Mutating a nanobody against a bacterial polyketide cyclase/dehydrase

The target is a polyketide cyclase/dehydrase from Actinomycetota, or possibly one domain of it: MATLRSELAIAKPADVVWSVVVDDPIESWFPLIASSAVEGTSRTIVLQDGTKVEERIVTRDSTLRRFQYQIVGGDLPVESHLGTVDVIETSPTSSLVVYSTEIAPDAIGDVMGPAIAESLSGIRDRLE

The starting nanobody is: EVQLVESGGGVVQPGGSLRLSCAASGFTFSEYAMSWVRQAPGKGPEWVSSITPMGLIILYADSVKGRFTISRDNSKNTLYLQMNSLRPEDTALYYCAKEKGFFGNYDYSSQGTLVTVSS

The site spans the target's Leu47 to Lys52, where Asp49 sits in a turn; Ile71 to Glu79, with a loop bearing Asp75 and Pro77; and a largely nonpolar patch from Pro105 into a helix containing Ala107, Ile108 and Val111. All structures and outcomes here are computed, and no experiment supports them. Numbering is sequential along each chain and follows no antibody scheme.

Each step mutates the parent sequence, meaning the best design so far. The first parent is the starting nanobody, which cannot be placed reliably on the target.

Step 1 mutates proline 53 to tyrosine in the binding loop CDR2, and predicted binding is far stronger. Tyr53 lies against target Gly50, Thr51 and Asp75, hydrogen bonds to Asp75, and bonds through its backbone to Asp49 and Thr51. Proline has neither an amide hydrogen nor tyrosine's reach, which may explain the difference. The mutation is kept.

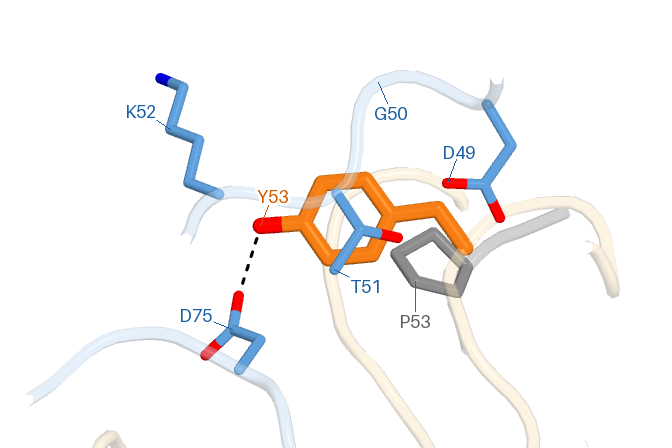
Proline 53 to tyrosine near target Asp49, Thr51 and Asp75, with the old side chain gray, the new one orange and target residues blue. Each close-up shows one of several predicted models, with close polar atoms joined by dashes; the text follows the consensus of the predictions, so the two can differ.

Step 2 pairs leucine 56 to tyrosine with glycine 101 to lysine in CDR3. The result is far inferior by the score and is dropped. In the parent, Leu56 nestles against target Leu32, Leu47, Gln48 and Asp49, while Gly101 only grazes target Gly74 and Asp75. The variant has no dependable pose. Tyrosine may be too bulky for leucine's niche, though either mutation could be responsible.

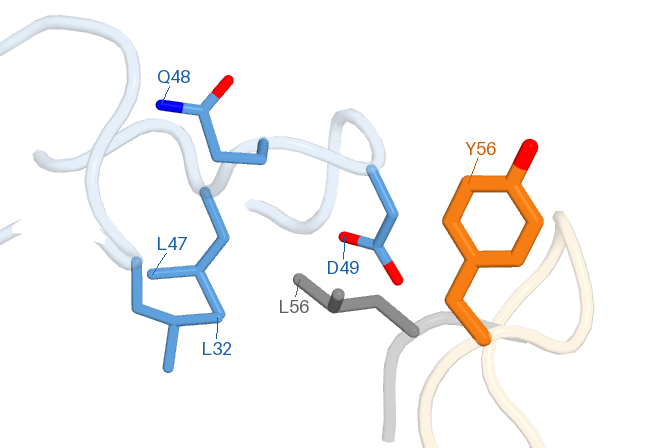
Leucine 56 to tyrosine beside target Leu32, Leu47, Gln48 and Asp49.

Step 3, tyrosine 53 to proline with methionine 54 to threonine, is predicted to be very damaging. The parent's Tyr53 and Met54 both make backbone hydrogen bonds to target Asp49, whereas the variant cannot be placed convincingly. Undoing the first mutation is the likely cause, and the parent sequence stays.

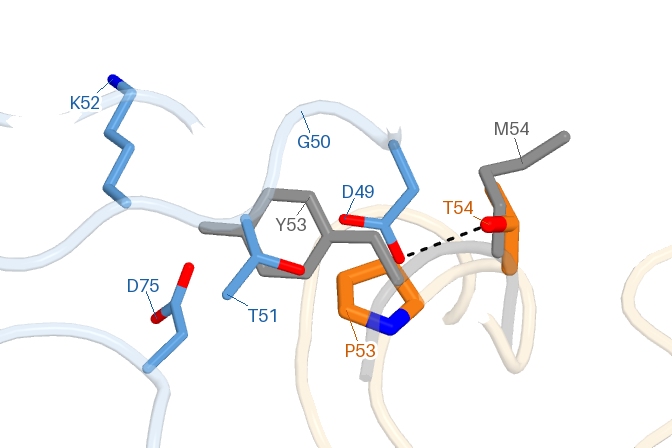
Tyrosine 53 to proline and methionine 54 to threonine near target Asp49, Thr51 and Asp75.

In step 4, serine 50 to arginine and phenylalanine 102 to valine make predicted binding much weaker, and neither is kept. Binder Ser50 sits against target Pro77, and Phe102 covers target Val72, Gly73, Val78 and Glu79. No clear pose survives the change. Arginine may crowd the proline, valine may cover too little surface, or both.

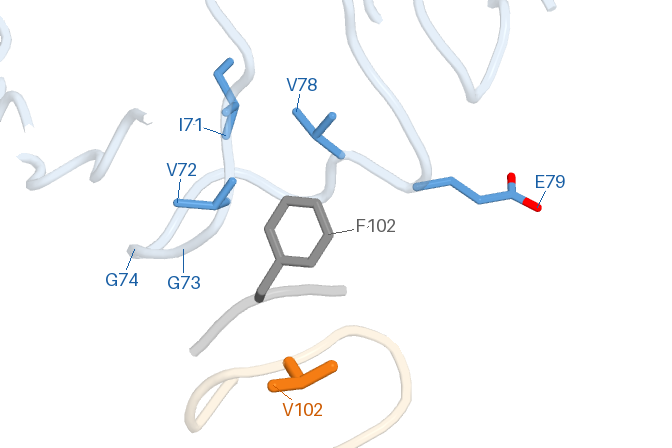
Phenylalanine 102 to valine, overlaid on the earlier pose, near target Val72, Val78 and Glu79.

Step 5 combines methionine 54 to lysine with glutamate 99 to isoleucine and is predicted to be advantageous. Lys54 keeps methionine's packing and backbone bond to target Asp49, and its charge may suit that acid, although no salt bridge appears. In CDR3, Glu99 only brushes target Asp75 and Pro77, whereas Ile99 rests on the proline and removes a possible repulsion. Both are carried forward, with their separate contributions unknown.

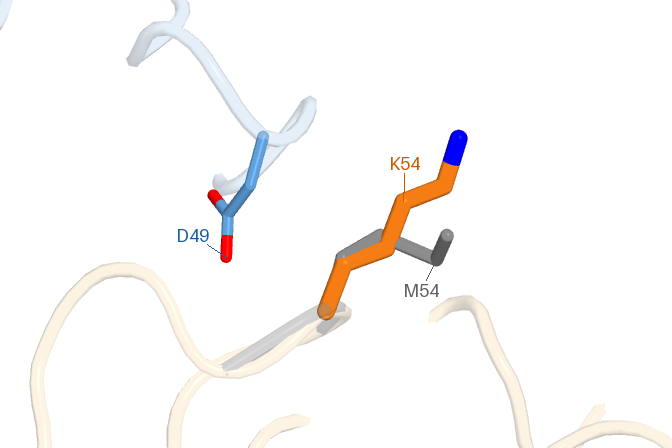
Methionine 54 to lysine beside target Asp49.

Step 6, leucine 59 to isoleucine at the end of CDR2, is superior by the score. Both side chains touch target Pro77 and Ile108, but isoleucine also reaches Ala107. Branching nearer the backbone seems to fit this patch better, even though binder Ile99 loses its contact with target Pro77. Ile59 joins the parent sequence.

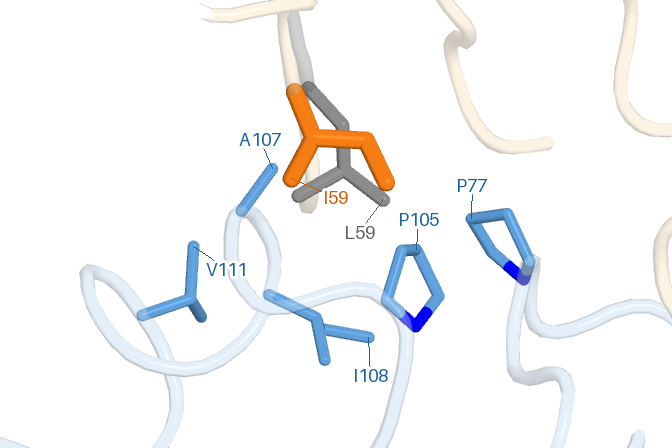
Leucine 59 to isoleucine among target Pro77, Ala107 and Ile108.

Step 7 changes phenylalanine 103 to leucine in CDR3 and is predicted to be harmless, with no clear gain. Leucine retains the contacts with target Pro77, Val78 and Glu79 and the main-chain hydrogen bond to Val78. It adds target Pro105, and binder Ile99 regains target Pro77. The aromatic ring appears dispensable, but the parent is unchanged.

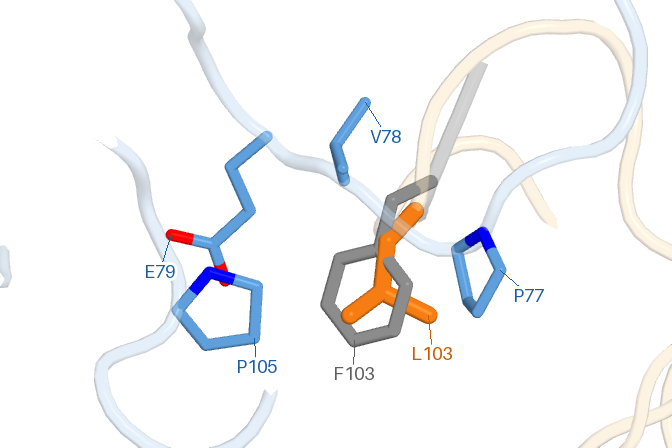
Phenylalanine 103 to leucine beside target Pro77, Val78, Glu79 and Pro105.

Step 8 tries tyrosine 53 to proline alone, and predicted binding is far weaker. Proline touches only target Thr51. The hydrogen bonds to target Asp49, Thr51 and Asp75 vanish, as does the one from binder Gly55 to target Asp49, suggesting that the disruption spreads along the loop. Tyr53 stays.

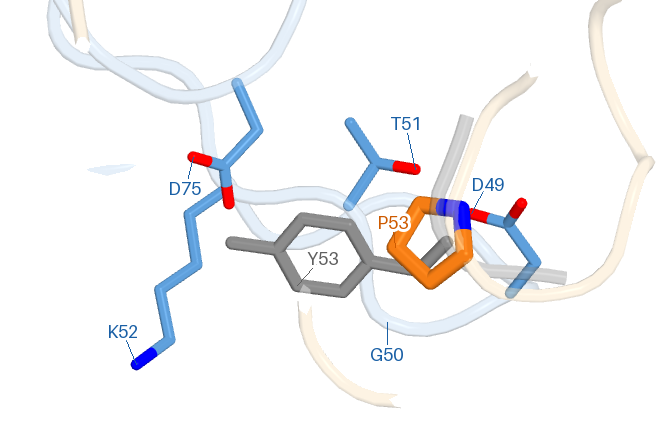
Tyrosine 53 to proline near target Asp49, Thr51 and Asp75.

Step 9, leucine 56 to histidine with isoleucine 59 to phenylalanine, is predicted to be very harmful and is discarded. The parent's aliphatic side chains meet two nonpolar target patches, around Leu32 and Leu47 and around Pro77 and Ile108. With rigid rings in their place no reliable complex emerges, perhaps because one or both fit poorly.

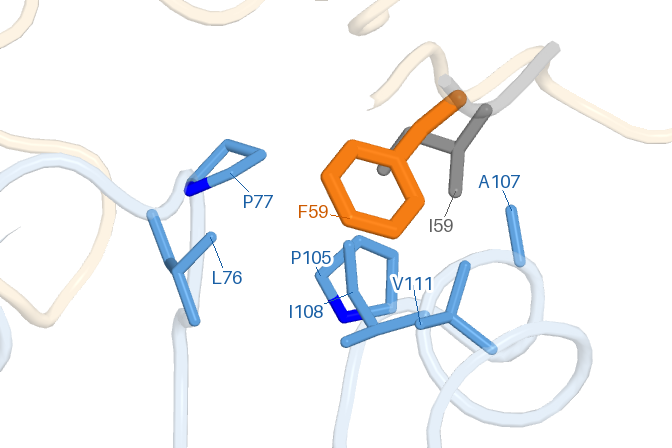
Isoleucine 59 to phenylalanine among target Pro77, Ala107 and Ile108.

With threonine 52 to histidine and glycine 101 to lysine, step 10 is far inferior by the score. In the parent, Thr52 hydrogen bonds to target Asp49 and leans on Thr51, while the backbone of binder Gly101 bonds to target Asp75. The variant lacks a trustworthy pose and is dropped. Histidine may not fit threonine's space, but this pair cannot establish that.

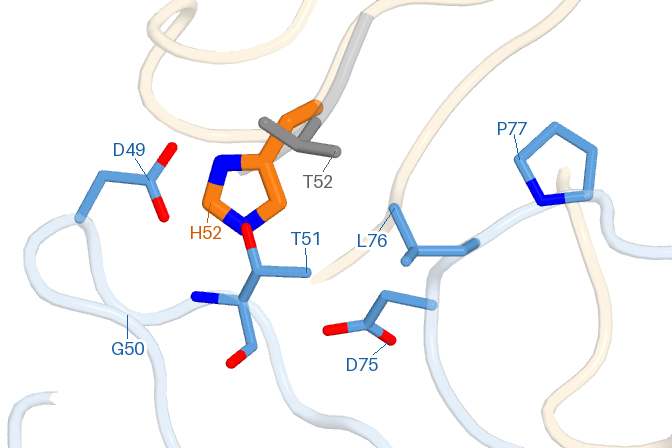
Threonine 52 to histidine near target Asp49, Thr51 and Asp75.

Step 11 joins tyrosine 32 to alanine, in CDR1, with phenylalanine 103 to leucine. Predicted binding is stronger, and both enter the parent sequence. Tyr32 only skims target Asp75, and Ala32 makes no lasting contact. Leu103 again adds target Pro105, while binder Trp47 and Ile99 gain target Pro105 and Pro77, respectively. Because Leu103 alone is neutral, the benefit seems to require Ala32, although that residue's own contacts do not explain why.

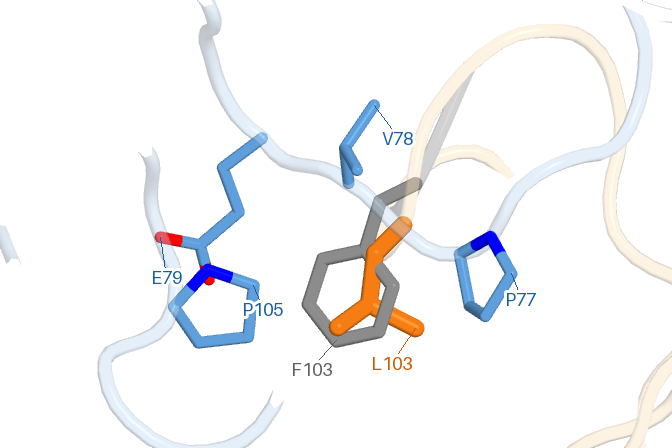
Phenylalanine 103 to leucine with target Pro77, Val78, Glu79 and Pro105.

In step 12, glycine 101 to lysine by itself is predicted to be tolerated, leaving the score about level, and is not adopted. Glycine's main-chain bond, now to target Gly74, gives way to glancing contact with Gly73 and Gly74. This points to binder Tyr56 and His52 as the likelier problems in steps 2 and 10, though those steps use different parents.

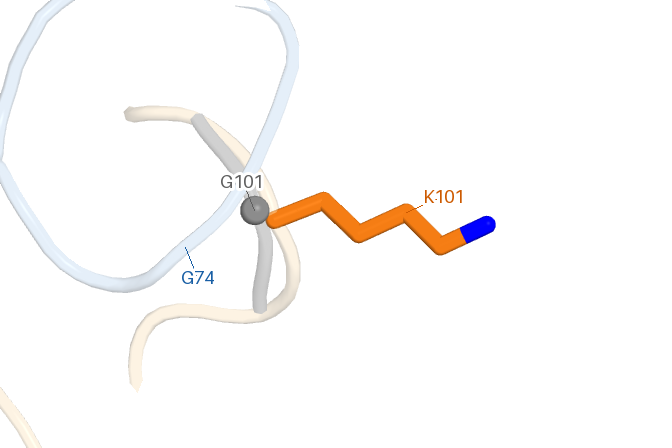
Glycine 101 to lysine beside target Gly74.

Step 13, tyrosine 53 to leucine, gives weaker predicted binding and is dropped. Leucine still touches target Gly50 and Thr51 and keeps the backbone bond to Asp49, but loses Asp75 and the bond to Thr51. Binder Gly55 also releases target Asp49. Nonpolar bulk alone seems insufficient here.

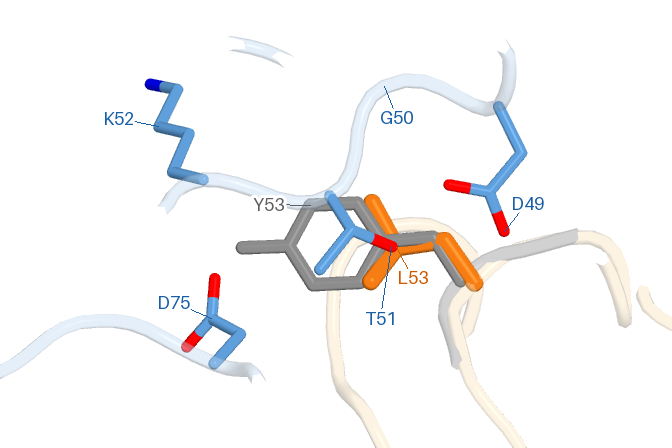
Tyrosine 53 to leucine near target Gly50, Thr51 and Asp75.

Step 14 makes two mutations, glutamate 31 to histidine and tyrosine 53 to asparagine, which together are predicted to be severely damaging. Either residue at binder position 31 scarcely reaches target Asp75. Asn53 hydrogen bonds to target Asp49, Gly50 and Thr51, yet loses the packing against Gly50 and all contact with Asp75. Extra polar bonds apparently cannot replace the ring, although His31 may share the blame. The parent stands.

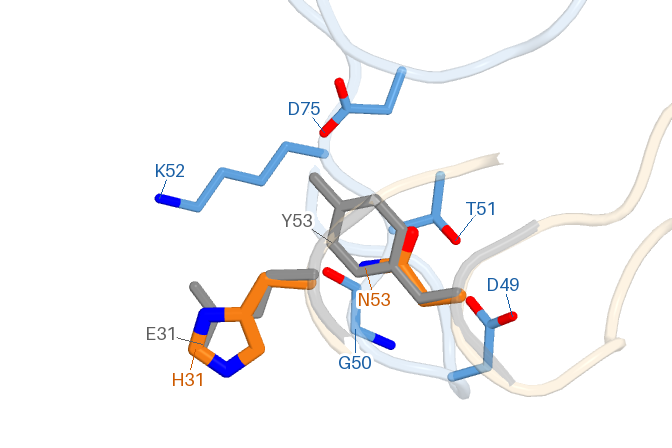
Tyrosine 53 to asparagine and glutamate 31 to histidine with target Gly50, Thr51 and Asp75.

Step 15, isoleucine 59 to glutamine with glycine 101 to tyrosine, is far inferior by the score and is set aside. Gln59 bonds to the backbone of target Pro77 and Ile108 but gives up packing against Pro77 and Ala107. Tyr101 lies on target Gly73 and loses the bond to Gly74. Elsewhere, binder Ile57 gains target Leu76, while Trp47 and Leu103 lose target Pro105 and Val78, respectively. The lost nonpolar packing may outweigh the new bonds.

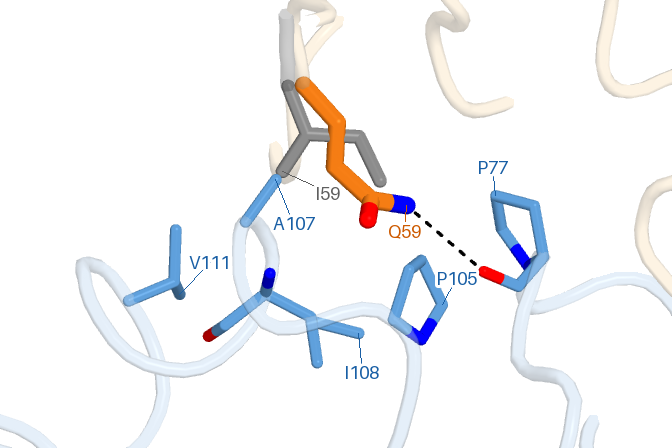
Isoleucine 59 to glutamine among target Pro77, Ala107 and Ile108.

After threonine 52 to serine and lysine 54 to serine in step 16, predicted binding is much weaker. Both parent residues engage target Asp49, and the variant finds no convincing placement. Serine keeps threonine's hydroxyl but lacks the methyl that may press on target Thr51, and at binder position 54 it removes length and charge. Either loss could matter, and neither mutation is kept.

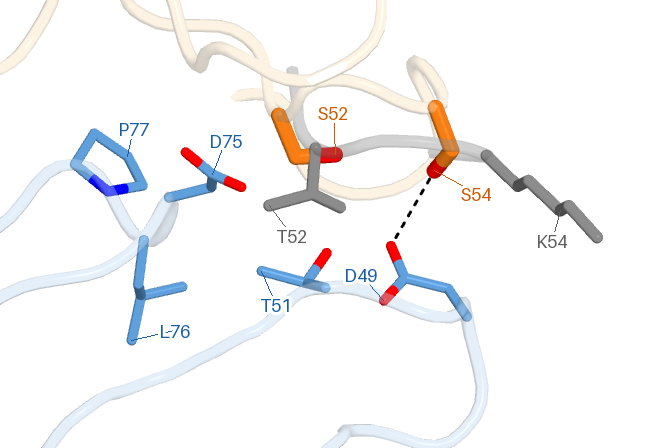
Threonine 52 to serine and lysine 54 to serine near target Asp49 and Thr51.

Step 17 changes tyrosine 53 to phenylalanine and is predicted to be harmful. The ring's packing and the backbone bonds persist, and only the hydrogen bond to target Asp75 disappears. This is good evidence that the hydroxyl contributes in the model, and the parent retains tyrosine.

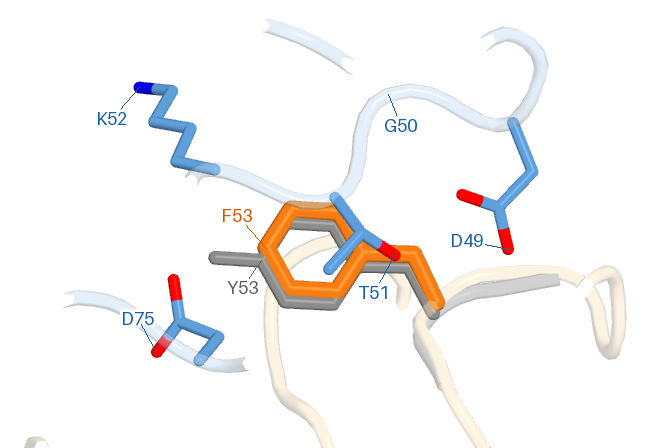
Tyrosine 53 to phenylalanine near target Gly50, Thr51 and Asp75.

Step 18 combines threonine 52 to tyrosine with tyrosine 53 to asparagine, and predicted binding is far weaker. The parent's network with target Asp49, Thr51 and Asp75 gives way to an uncertain pose. Crowding at binder position 52 and loss of the ring at 53 are both plausible causes, and the variant is dropped.

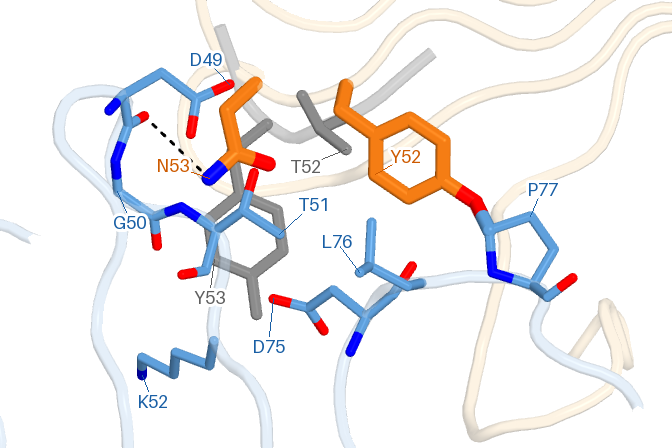
Tyrosine 53 to asparagine and threonine 52 to tyrosine near target Asp49, Thr51 and Asp75.

The best design overall comes from step 11 and carries Ala32, Tyr53, Lys54, Ile59, Ile99 and Leu103. It is far superior to the start by the score, and its interface is predicted with confidence.

Its sequence is: EVQLVESGGGVVQPGGSLRLSCAASGFTFSEAAMSWVRQAPGKGPEWVSSITYKGLIIIYADSVKGRFTISRDNSKNTLYLQMNSLRPEDTALYYCAKIKGFLGNYDYSSQGTLVTVSS

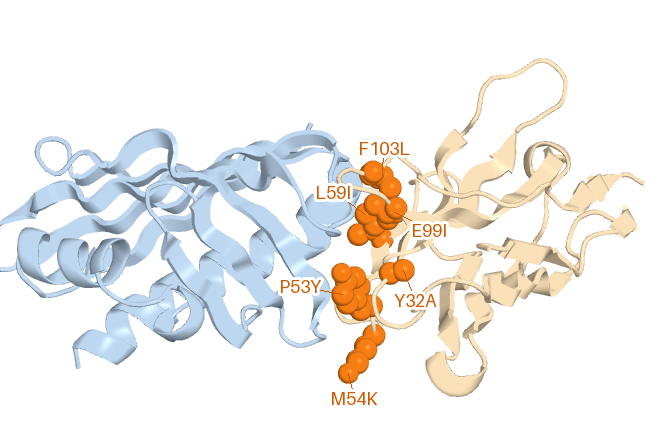
The final complex, with the target pale blue, the binder pale orange and side chains that differ from the start as orange spheres.

The predictions favor a binder whose CDR2 grips the target's Asp49 turn through Thr52 and backbone hydrogen bonds from binder positions 53 to 56. Position 53 does best with tyrosine, which combines ring packing with a hydroxyl for target Asp75. Aliphatic side chains suit the nonpolar patches: binder Leu56 against target Leu32 and Leu47, and binder Ile59 against target Pro77, Ala107 and Ile108. In CDR3, Phe102 covers target Ile71, Val72, Val78 and Glu79, while either leucine or phenylalanine at binder position 103 supports the main-chain bond to target Val78. Binder Lys54 and Ile99 are favored as a pair on this acidic surface, and binder Lys65 adds an untested salt bridge to target Asp110.

The predictions argue against replacing binder Tyr53, especially with proline. With less certainty, because the mutations come in pairs, they also disfavor rings at binder positions 52, 56 and 59, glutamine at 59, arginine at 50 with valine at 102, and serines at both 52 and 54. On this target, they favor adding hydrogen bonds only where close packing is preserved.